# A nanobody against a winged helix-turn-helix protein

The nanobody in this study covers a surface of helices, short strands and loops on the ArnR1-like winged helix-turn-helix domain-containing protein of Coprobacillus cateniformis. Its third binding loop, CDR3, lies along the strands and neighbouring helices, while CDR1 and CDR2 meet a helical face beside them. Nothing here is measured in a laboratory: structures and outcomes alike are computed.

Target sequence: MKRRIEYSPNIILFQMIALLPENNFNLTLVAKLLQKERTNLYRLLTFLSTKDYDFYHIVDGKKLLTEEGIKLYTYAKVISHAYVQIQCIEKKSVPVTGTNR

Starting nanobody: QVQLQESGGGLVQAGGSLRLSCAASGGTYSIHIMGWFRQAPGKEREFVAASPRSPGYTYYADSVRGRFTISRDNAKNTVYLEMNSLKPEDTAVYYCAAVGVRRYGGGTYEVKRFWGQGTQVTVSS

Co-folded model of the target and the binder:
Amino acid sequence: MKRRIEYSPNIILFQMIALLPENNFNLTLVAKLLQKERTNLYRLLTFLSTKDYDFYHIVDGKKLLTEEGIKLYTYAKVISHAYVQIQCIEKKSVPVTGTNR
Amino acid sequence: QVQLQESGGGLVQAGGSLRLSCAASGGTYSIHIMGWFRQAPGKEREFVAASPRSPGYTYYADSVRGRFTISRDNAKNTVYLEMNSLKPEDTAVYYCAAVGVRRYGGGTYEVKRFWGQGTQVTVSS
Repeated sequence: MKRRIEYSPNIILFQMIALLPENNFNLTLVAKLLQKERTNLYRLLTFLSTKDYDFYHIVDGKKLLTEEGIKLYTYAKVISHAYVQIQCIEKKSVPVTGTNR
Repeated sequence: QVQLQESGGGLVQAGGSLRLSCAASGGTYSIHIMGWFRQAPGKEREFVAASPRSPGYTYYADSVRGRFTISRDNAKNTVYLEMNSLKPEDTAVYYCAAVGVRRYGGGTYEVKRFWGQGTQVTVSS
């Protein structure tokens, strides 16, 4: 089994999960907030679609979190926050340019 | 739907202190996270601090860590930002923000962010 950071759980995946719902699932905006290419985030979304559960459903034209989705979003927030705190210990710059936490 | 009302901004000299408040009211959302952002003239809005519903889990931007303290009163849906050792570079419009969650139906949930009108903080040298 090969490495491939984009195809395994990593911080960018959780940061994306933490940001999409509160940014109206705007992939372009979230990519900008994370300083990543939109195509990188699209691959992560595709990875999520391979799970036995759905992150969101489309209802009345809206992308809404499933029961599993709200849990994933909640934990991704915790993971993202903890990661930023670890980076602060190392004095590494964190991309927090207008980003919601 | 959710309305955020900030207060406590003003003019203060460098080295001084201010305390901001933001009360959330209205709407059908459960408020999970409240926090503060700021925007200086000609700059992008930047994160300052956030407090989730549970105590003991707060987060700060590097530029304010050690000088600002966020706290929350869940019974009042109110968040506070105590700003100490203020510097001229802290001058900005401070915006309260909240992330709300509500059941939509059919086992789904809507997540939405709400913004206050902003309160001006000016730190003179």

Numbering is sequential along each chain, with no antibody scheme. Every mutation is in the binder, and each variant is compared with its parent, the best design up to that point.

## 1. A50I, Y59D, V101R and Y104T

Binder Ala50 grazes target Arg101, Tyr59 rests on target His81 and Arg101, and Val101 meets target Ile70. Binder Tyr104 lies against target Val59 and Leu64 and hydrogen-bonds to Asp60. Benchmarked against the parent, the variant ranks far lower for predicted binding. No reliable arrangement of the complex emerges. Placing charges at two packing positions may be costly, but no single mutation can be blamed.

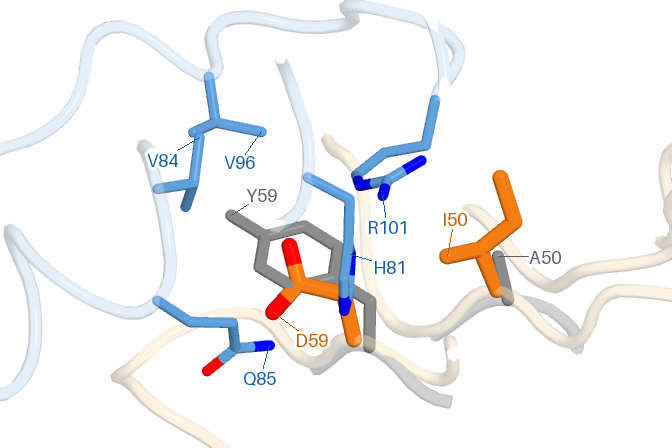
Y59D and A50I overlaid on the parent's pose near target His81 and Arg101, with old side chains gray, new ones orange and target residues blue. Throughout, dashed lines are the polar contacts of just the one model drawn; the text follows the consensus of the predictions, so the two can differ.

## 2. G107V and T108R

Binder Gly107 forms a backbone-to-backbone hydrogen bond with target Glu67, and Thr108 touches target Leu64. The pair is likely a major setback for predicted binding. The nanobody can no longer be placed with confidence. Glycine permits backbone angles that valine resists, so loop strain is one possibility; a poor fit of arginine beside leucine is another.

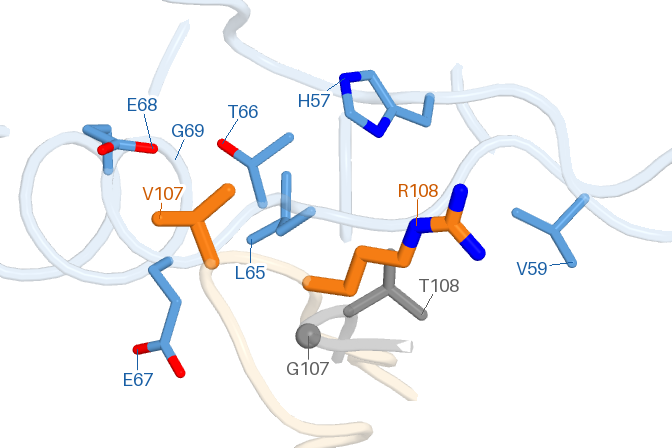
G107V and T108R overlaid on the parent's pose near target His57, Val59 and Glu67.

## 3. Y57F, Y104F and G107R

Binder Tyr57 leans on target His81, while Tyr104 and Gly107 hydrogen-bond to target Asp60 and Glu67, respectively. The variant is predicted to bind far less tightly than the parent. Its contacts are uncertain. Loss of Gly107, shared with the previous variant, is a plausible cause, although two tyrosine hydroxyls also disappear.

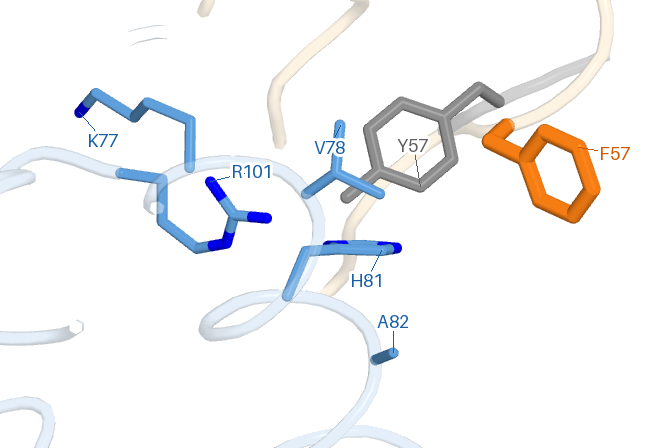
Y57F overlaid on the parent's pose near target Lys77, Val78 and His81.

## 4. V101I and T108Y

Binder Val101 and Thr108 contact target Ile70 and Leu64, respectively. Versus the parent, the variant is predicted to be the stronger binder. Ile101 keeps the Ile70 contact, while Tyr108 spreads over target His57, Val59, Leu64 and Thr66 and hydrogen-bonds to His57. Binder Tyr104 loses touch with Val59. The new ring's broad coverage probably helps, though its effect is not isolated. Both mutations are carried forward.

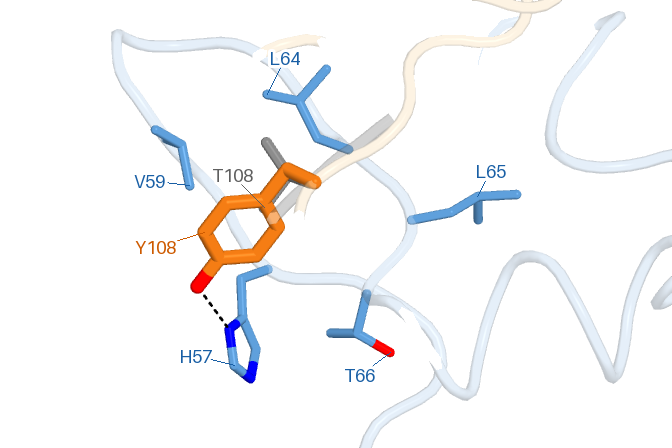
T108Y beside target His57, Val59, Leu64 and Thr66.

## 5. R102N, Y109A and E110S

Binder Arg102 sits near the like charge of target Lys62. Binder Tyr109 pairs its backbone with target Leu65 and lies against Glu67 and Ile70, while Glu110 touches target Leu64. Against the parent, the variant ranks much lower for computed binding and has no dependable pose. Lost packing, perhaps chiefly from the tyrosine ring, may outweigh any relief of charge repulsion.

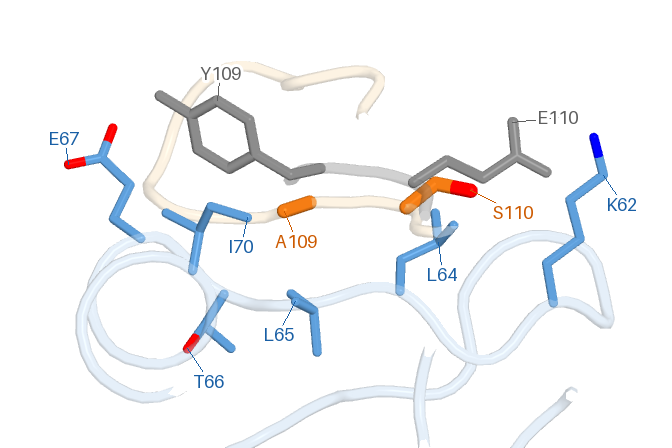
Y109A and E110S overlaid on the parent's pose near target Leu64, Leu65, Glu67 and Ile70.

## 6. V99I and R113N

Binder Val99 touches target Glu22. Binder Arg113 forms a salt bridge with that glutamate and hydrogen-bonds to the backbone of target Arg101. The pair is likely a wash for predicted binding, and the parent stays. Ile99 retains its contact, Asn113 only brushes Glu22, and binder Tyr59 leaves Arg101. The salt bridge may be worth little, as is common when water competes for both charges.

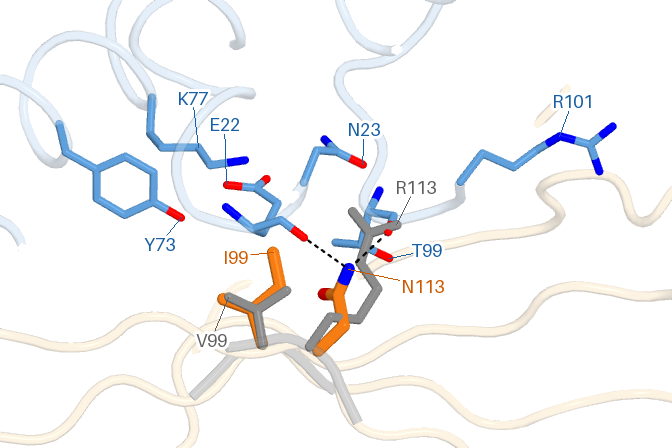
R113N and V99I near target Glu22, Tyr73 and Arg101.

## 7. A50D and I101K

Binder Ala50 just reaches target Arg101, and Ile101 sits against target Ile70. The modelled complex is less tight than the parent's. The nanobody shifts, leaving Asp50 in faint contact with target His81 and Lys101 skimming target Ile70, Tyr73 and Thr74. Binder Tyr59 loses its His81 hydrogen bond and Arg101 contact. Lysine is probably a poor partner for nonpolar Ile70, though the aspartate may contribute.

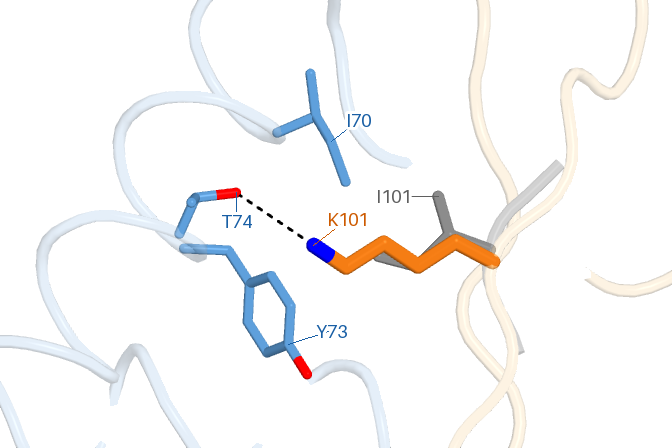
I101K beside target Ile70, Tyr73 and Thr74.

## 8. Y59Q and Y104V

Binder Tyr59 hydrogen-bonds to target His81 and contacts Val84 and Arg101; binder Tyr104 engages target Asp60 and Leu64. The variant is expected to bind about as well as the parent and is not kept. Gln59 preserves the His81 and Val84 interactions, whereas Val104 scarcely reaches Leu64. Binder Gly107 loses its backbone bond, and Arg102 moves clear of target Lys62. Neither ring seems essential, although gains and losses may cancel.

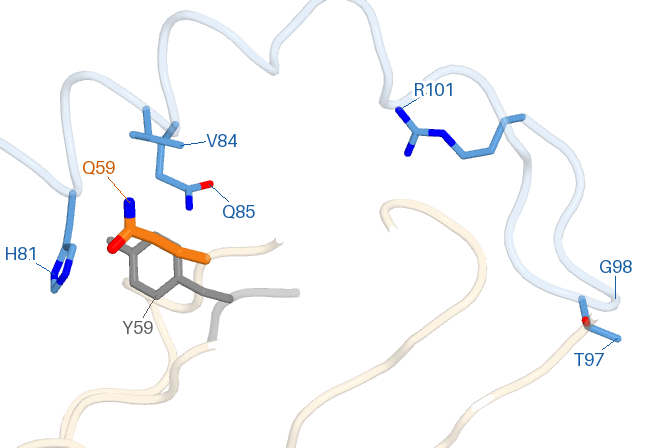
Y59Q near target His81, Val84 and Arg101.

## 9. I33T, V99I and Y108L

Binder Ile33 contacts target Lys77, Val99 meets target Glu22, and Tyr108 covers the patch around target His57. Benchmarked against the parent, the variant ranks far lower for modelled binding. No trustworthy pose remains. Leucine lacks tyrosine's flat face and hydroxyl, making Y108L a reasonable suspect among the three.

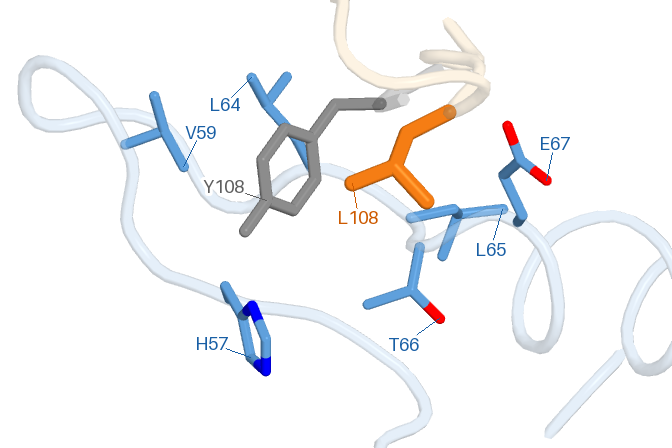
Y108L overlaid on the parent's pose near target His57, Val59, Leu64 and Thr66.

## 10. I33T, P52S and R113N

Binder Ile33 rests on target Lys77, Pro52 grazes target His81, and Arg113 pairs with target Glu22. The combination is likely an improvement in predicted binding. Thr33 and Ser52 make little or no contact, but Asn113 settles against Glu22 and hydrogen-bonds to its backbone. Binder Glu110 also gains a salt bridge to target Lys62. The benefit may come from small loop adjustments, and all three mutations pass into the new parent.

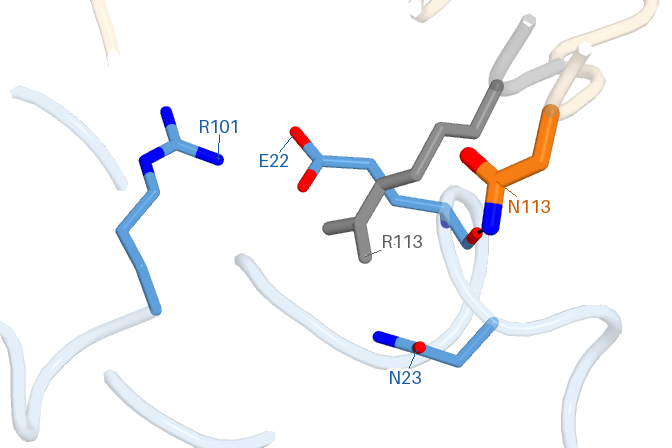
R113N near target Glu22, Asn23 and Arg101.

## 11. N113R

This reversion replaces binder Asn113, which bonds to the backbone of target Glu22. The variant is predicted to bind about as tightly as the parent. Arginine restores the salt bridge, suggesting that either way of engaging Glu22 serves and that R113N alone does not explain the preceding gain. Asn113 stays.

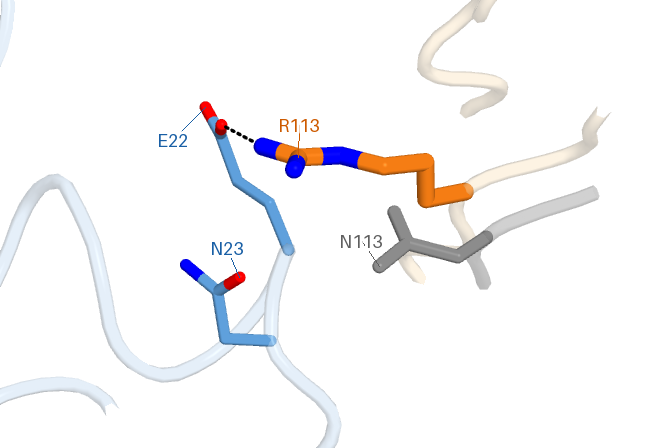
N113R beside target Glu22 and Asn23.

## 12. S54I

Binder Ser54, in CDR2, has no persistent target contact. Versus the parent, the variant is computed to be the stronger binder. Ile54 lies against target Lys77, probably exploiting the hydrocarbon stem beneath the lysine's charge. Binder His32 now touches Lys77 too and hydrogen-bonds to target Tyr73, while binder Pro55 meets target His81. These gains apparently outweigh a lost salt bridge between binder Glu44 and target Lys32. S54I is retained.

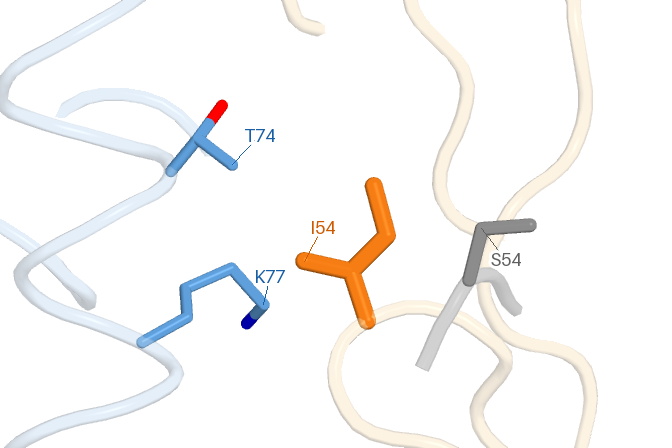
S54I beside target Thr74 and Lys77.

## 13. Y29F, R53L, G56A and V99I

Of these four binder residues, only Val99 steadily touches the target, at Glu22. The variant ranks higher than the parent for predicted binding. Ile99 keeps that contact, and the other three still make no lasting ones. Binder Pro55 gains target Val78, and the bond from Asn113 to the Glu22 backbone reappears. Contacts at the mutated sites do not explain the gain, which may reflect loop shape. All four are carried forward.

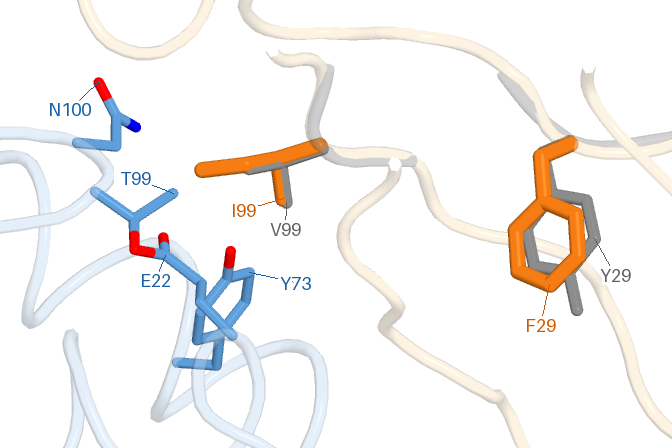
V99I and Y29F, with target Glu22, Tyr73, Thr99 and Asn100.

## 14. H32Y, I54S, I99V and N113R

Binder His32 and Ile54 both contact target Lys77, with His32 also bonding to target Tyr73. Binder Ile99 and Asn113 engage target Glu22. The set is likely a large setback for computed binding. Its placement is too uncertain to assign contacts. Since N113R alone is neutral and S54I helps, disruption around Lys77 is a likely contributor.

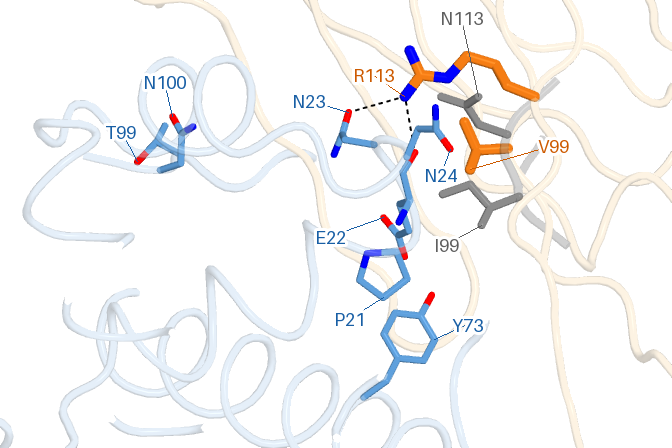
N113R and I99V near target Pro21, Glu22 and Tyr73.

## 15. V111W

Binder Val111 nestles among target Pro21, Glu22 and Tyr73. The modelled complex is far less tight than the parent's. Tryptophan touches the same residues, but the nanobody moves, and binder His32 and Ile54 lose their interactions at target Tyr73 and Lys77. The bulky ring probably fits only by displacing the neighbouring loops.

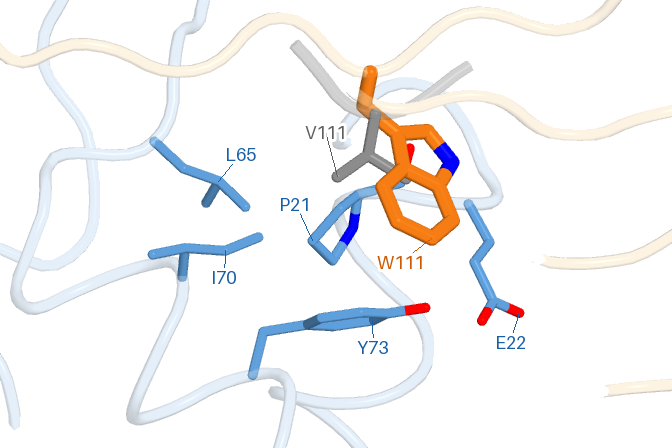
V111W among target Pro21, Glu22 and Tyr73.

## 16. I99V, Y109F and V111G

Binder Ile99 and Val111 sit around target Glu22. Binder Tyr109 hydrogen-bonds to target Glu67 and the Leu65 backbone and rests against Ile70. Versus the parent, the variant is predicted to be much the weaker binder. The pose changes, none of the three new residues holds a steady contact, and binder His32 and Ile54 disengage. A cavity left by glycine and the missing tyrosine hydroxyl could both contribute.

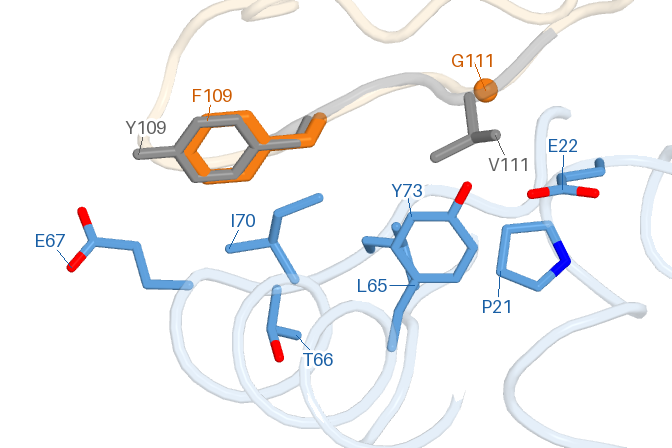
Y109F and V111G near target Pro21, Glu22, Glu67, Ile70 and Tyr73.

## 17. Y57R

Binder Tyr57 lies on target His81 and hydrogen-bonds to Gln85. Benchmarked against the parent, Y57R ranks lower for predicted binding. Arginine reproduces both interactions, so local contacts do not explain the decline. Binder His32 and Ile54 again lose their hold around target Lys77, suggesting an indirect effect.

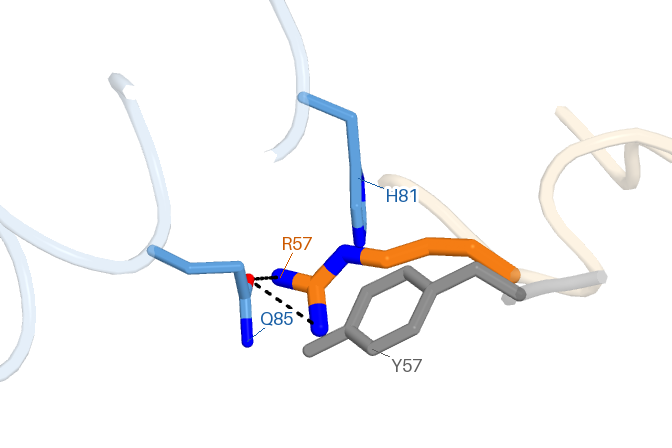
Y57R beside target His81 and Gln85.

## 18. Y104F

Binder Tyr104 hydrogen-bonds to target Asp60 and leans on Lys62 and Leu64. Y104F is likely neutral for predicted binding, and the parent stays. Phenylalanine keeps the packing without the hydrogen bond, implying that the hydroxyl adds little.

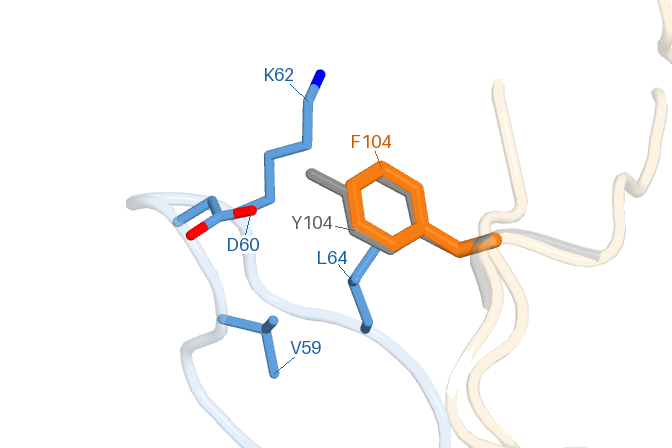
Y104F near target Asp60, Lys62 and Leu64.

## 19. S52H and Y104R

Binder Ser52 makes no steady contact, while Tyr104 engages target Asp60, Lys62 and Leu64. The variant is expected to bind far less tightly than the parent. In a shifted pose, His52 reaches target Lys77 as binder His32 and Ile54 lose it. Arg104 still touches Leu64 but brings positive charge close to Lys62. Crowding, repulsion or both may be responsible.

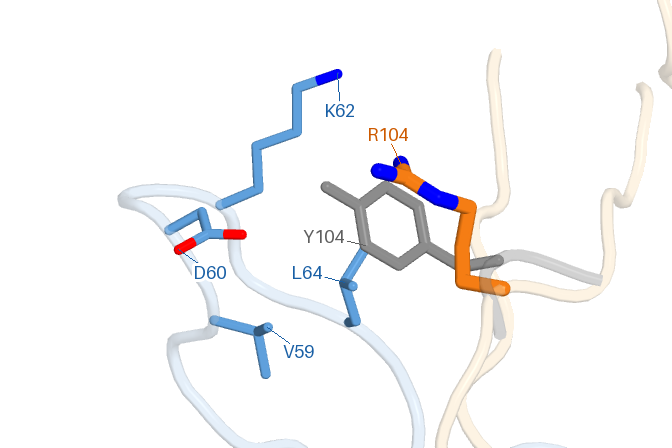
Y104R near target Asp60, Lys62 and Leu64.

## The resulting design and its interface

The best design is variant 13, which ranks far above the starting nanobody for predicted binding and has a confidently modelled interface. It carries Y29F, I33T, P52S, R53L, S54I, G56A, V99I, V101I, T108Y and R113N.

Final sequence: QVQLQESGGGLVQAGGSLRLSCAASGGTFSIHTMGWFRQAPGKEREFVAASSLIPAYTYYADSVRGRFTISRDNAKNTVYLEMNSLKPEDTAVYYCAAIGIRRYGGGYYEVKNFWGQGTQVTVSS

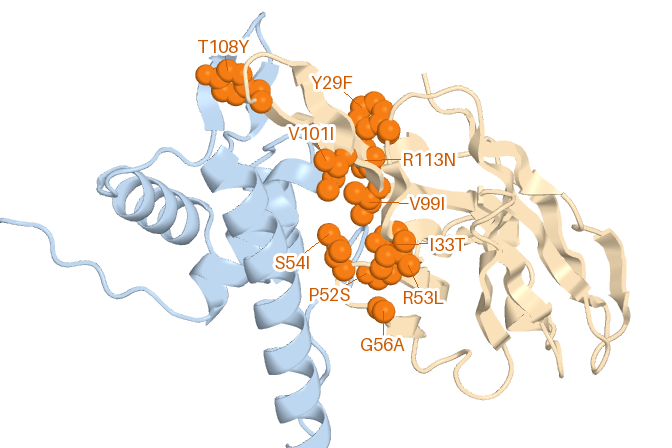
The whole final complex, with the target pale blue, the binder pale orange and side chains that differ from the start as orange spheres.

Along the target's strands, the predictions favor aromatic coverage supported by hydrogen bonds. Binder Tyr108 spans target His57, Val59, Leu64 and Thr66, while Tyr109 pairs with the backbone of target Leu65 and engages Glu67. Nearby they favor moderate aliphatic side chains: binder Ile101 against target Ile70, and Val111 among target Pro21, Glu22 and Tyr73.

On the helical face, they favor nonpolar binder Ile54 against target Lys77, His32 bonding to target Tyr73, and Tyr57 over target His81. There is more latitude at binder position 113, which accepts asparagine or arginine, at 104, which accepts phenylalanine, and apparently at 59, where glutamine keeps the hydrogen bond.

The predictions disfavor tryptophan at binder position 111 and arginine at 57. Combined mutations also caution, less directly, against replacing Gly107, trimming residues 108, 109 or 111, and placing positive charge at 101 or 104. Overall, they favor side chains that let CDR3 sit along the strands while CDR1 and CDR2 stay seated around target Lys77.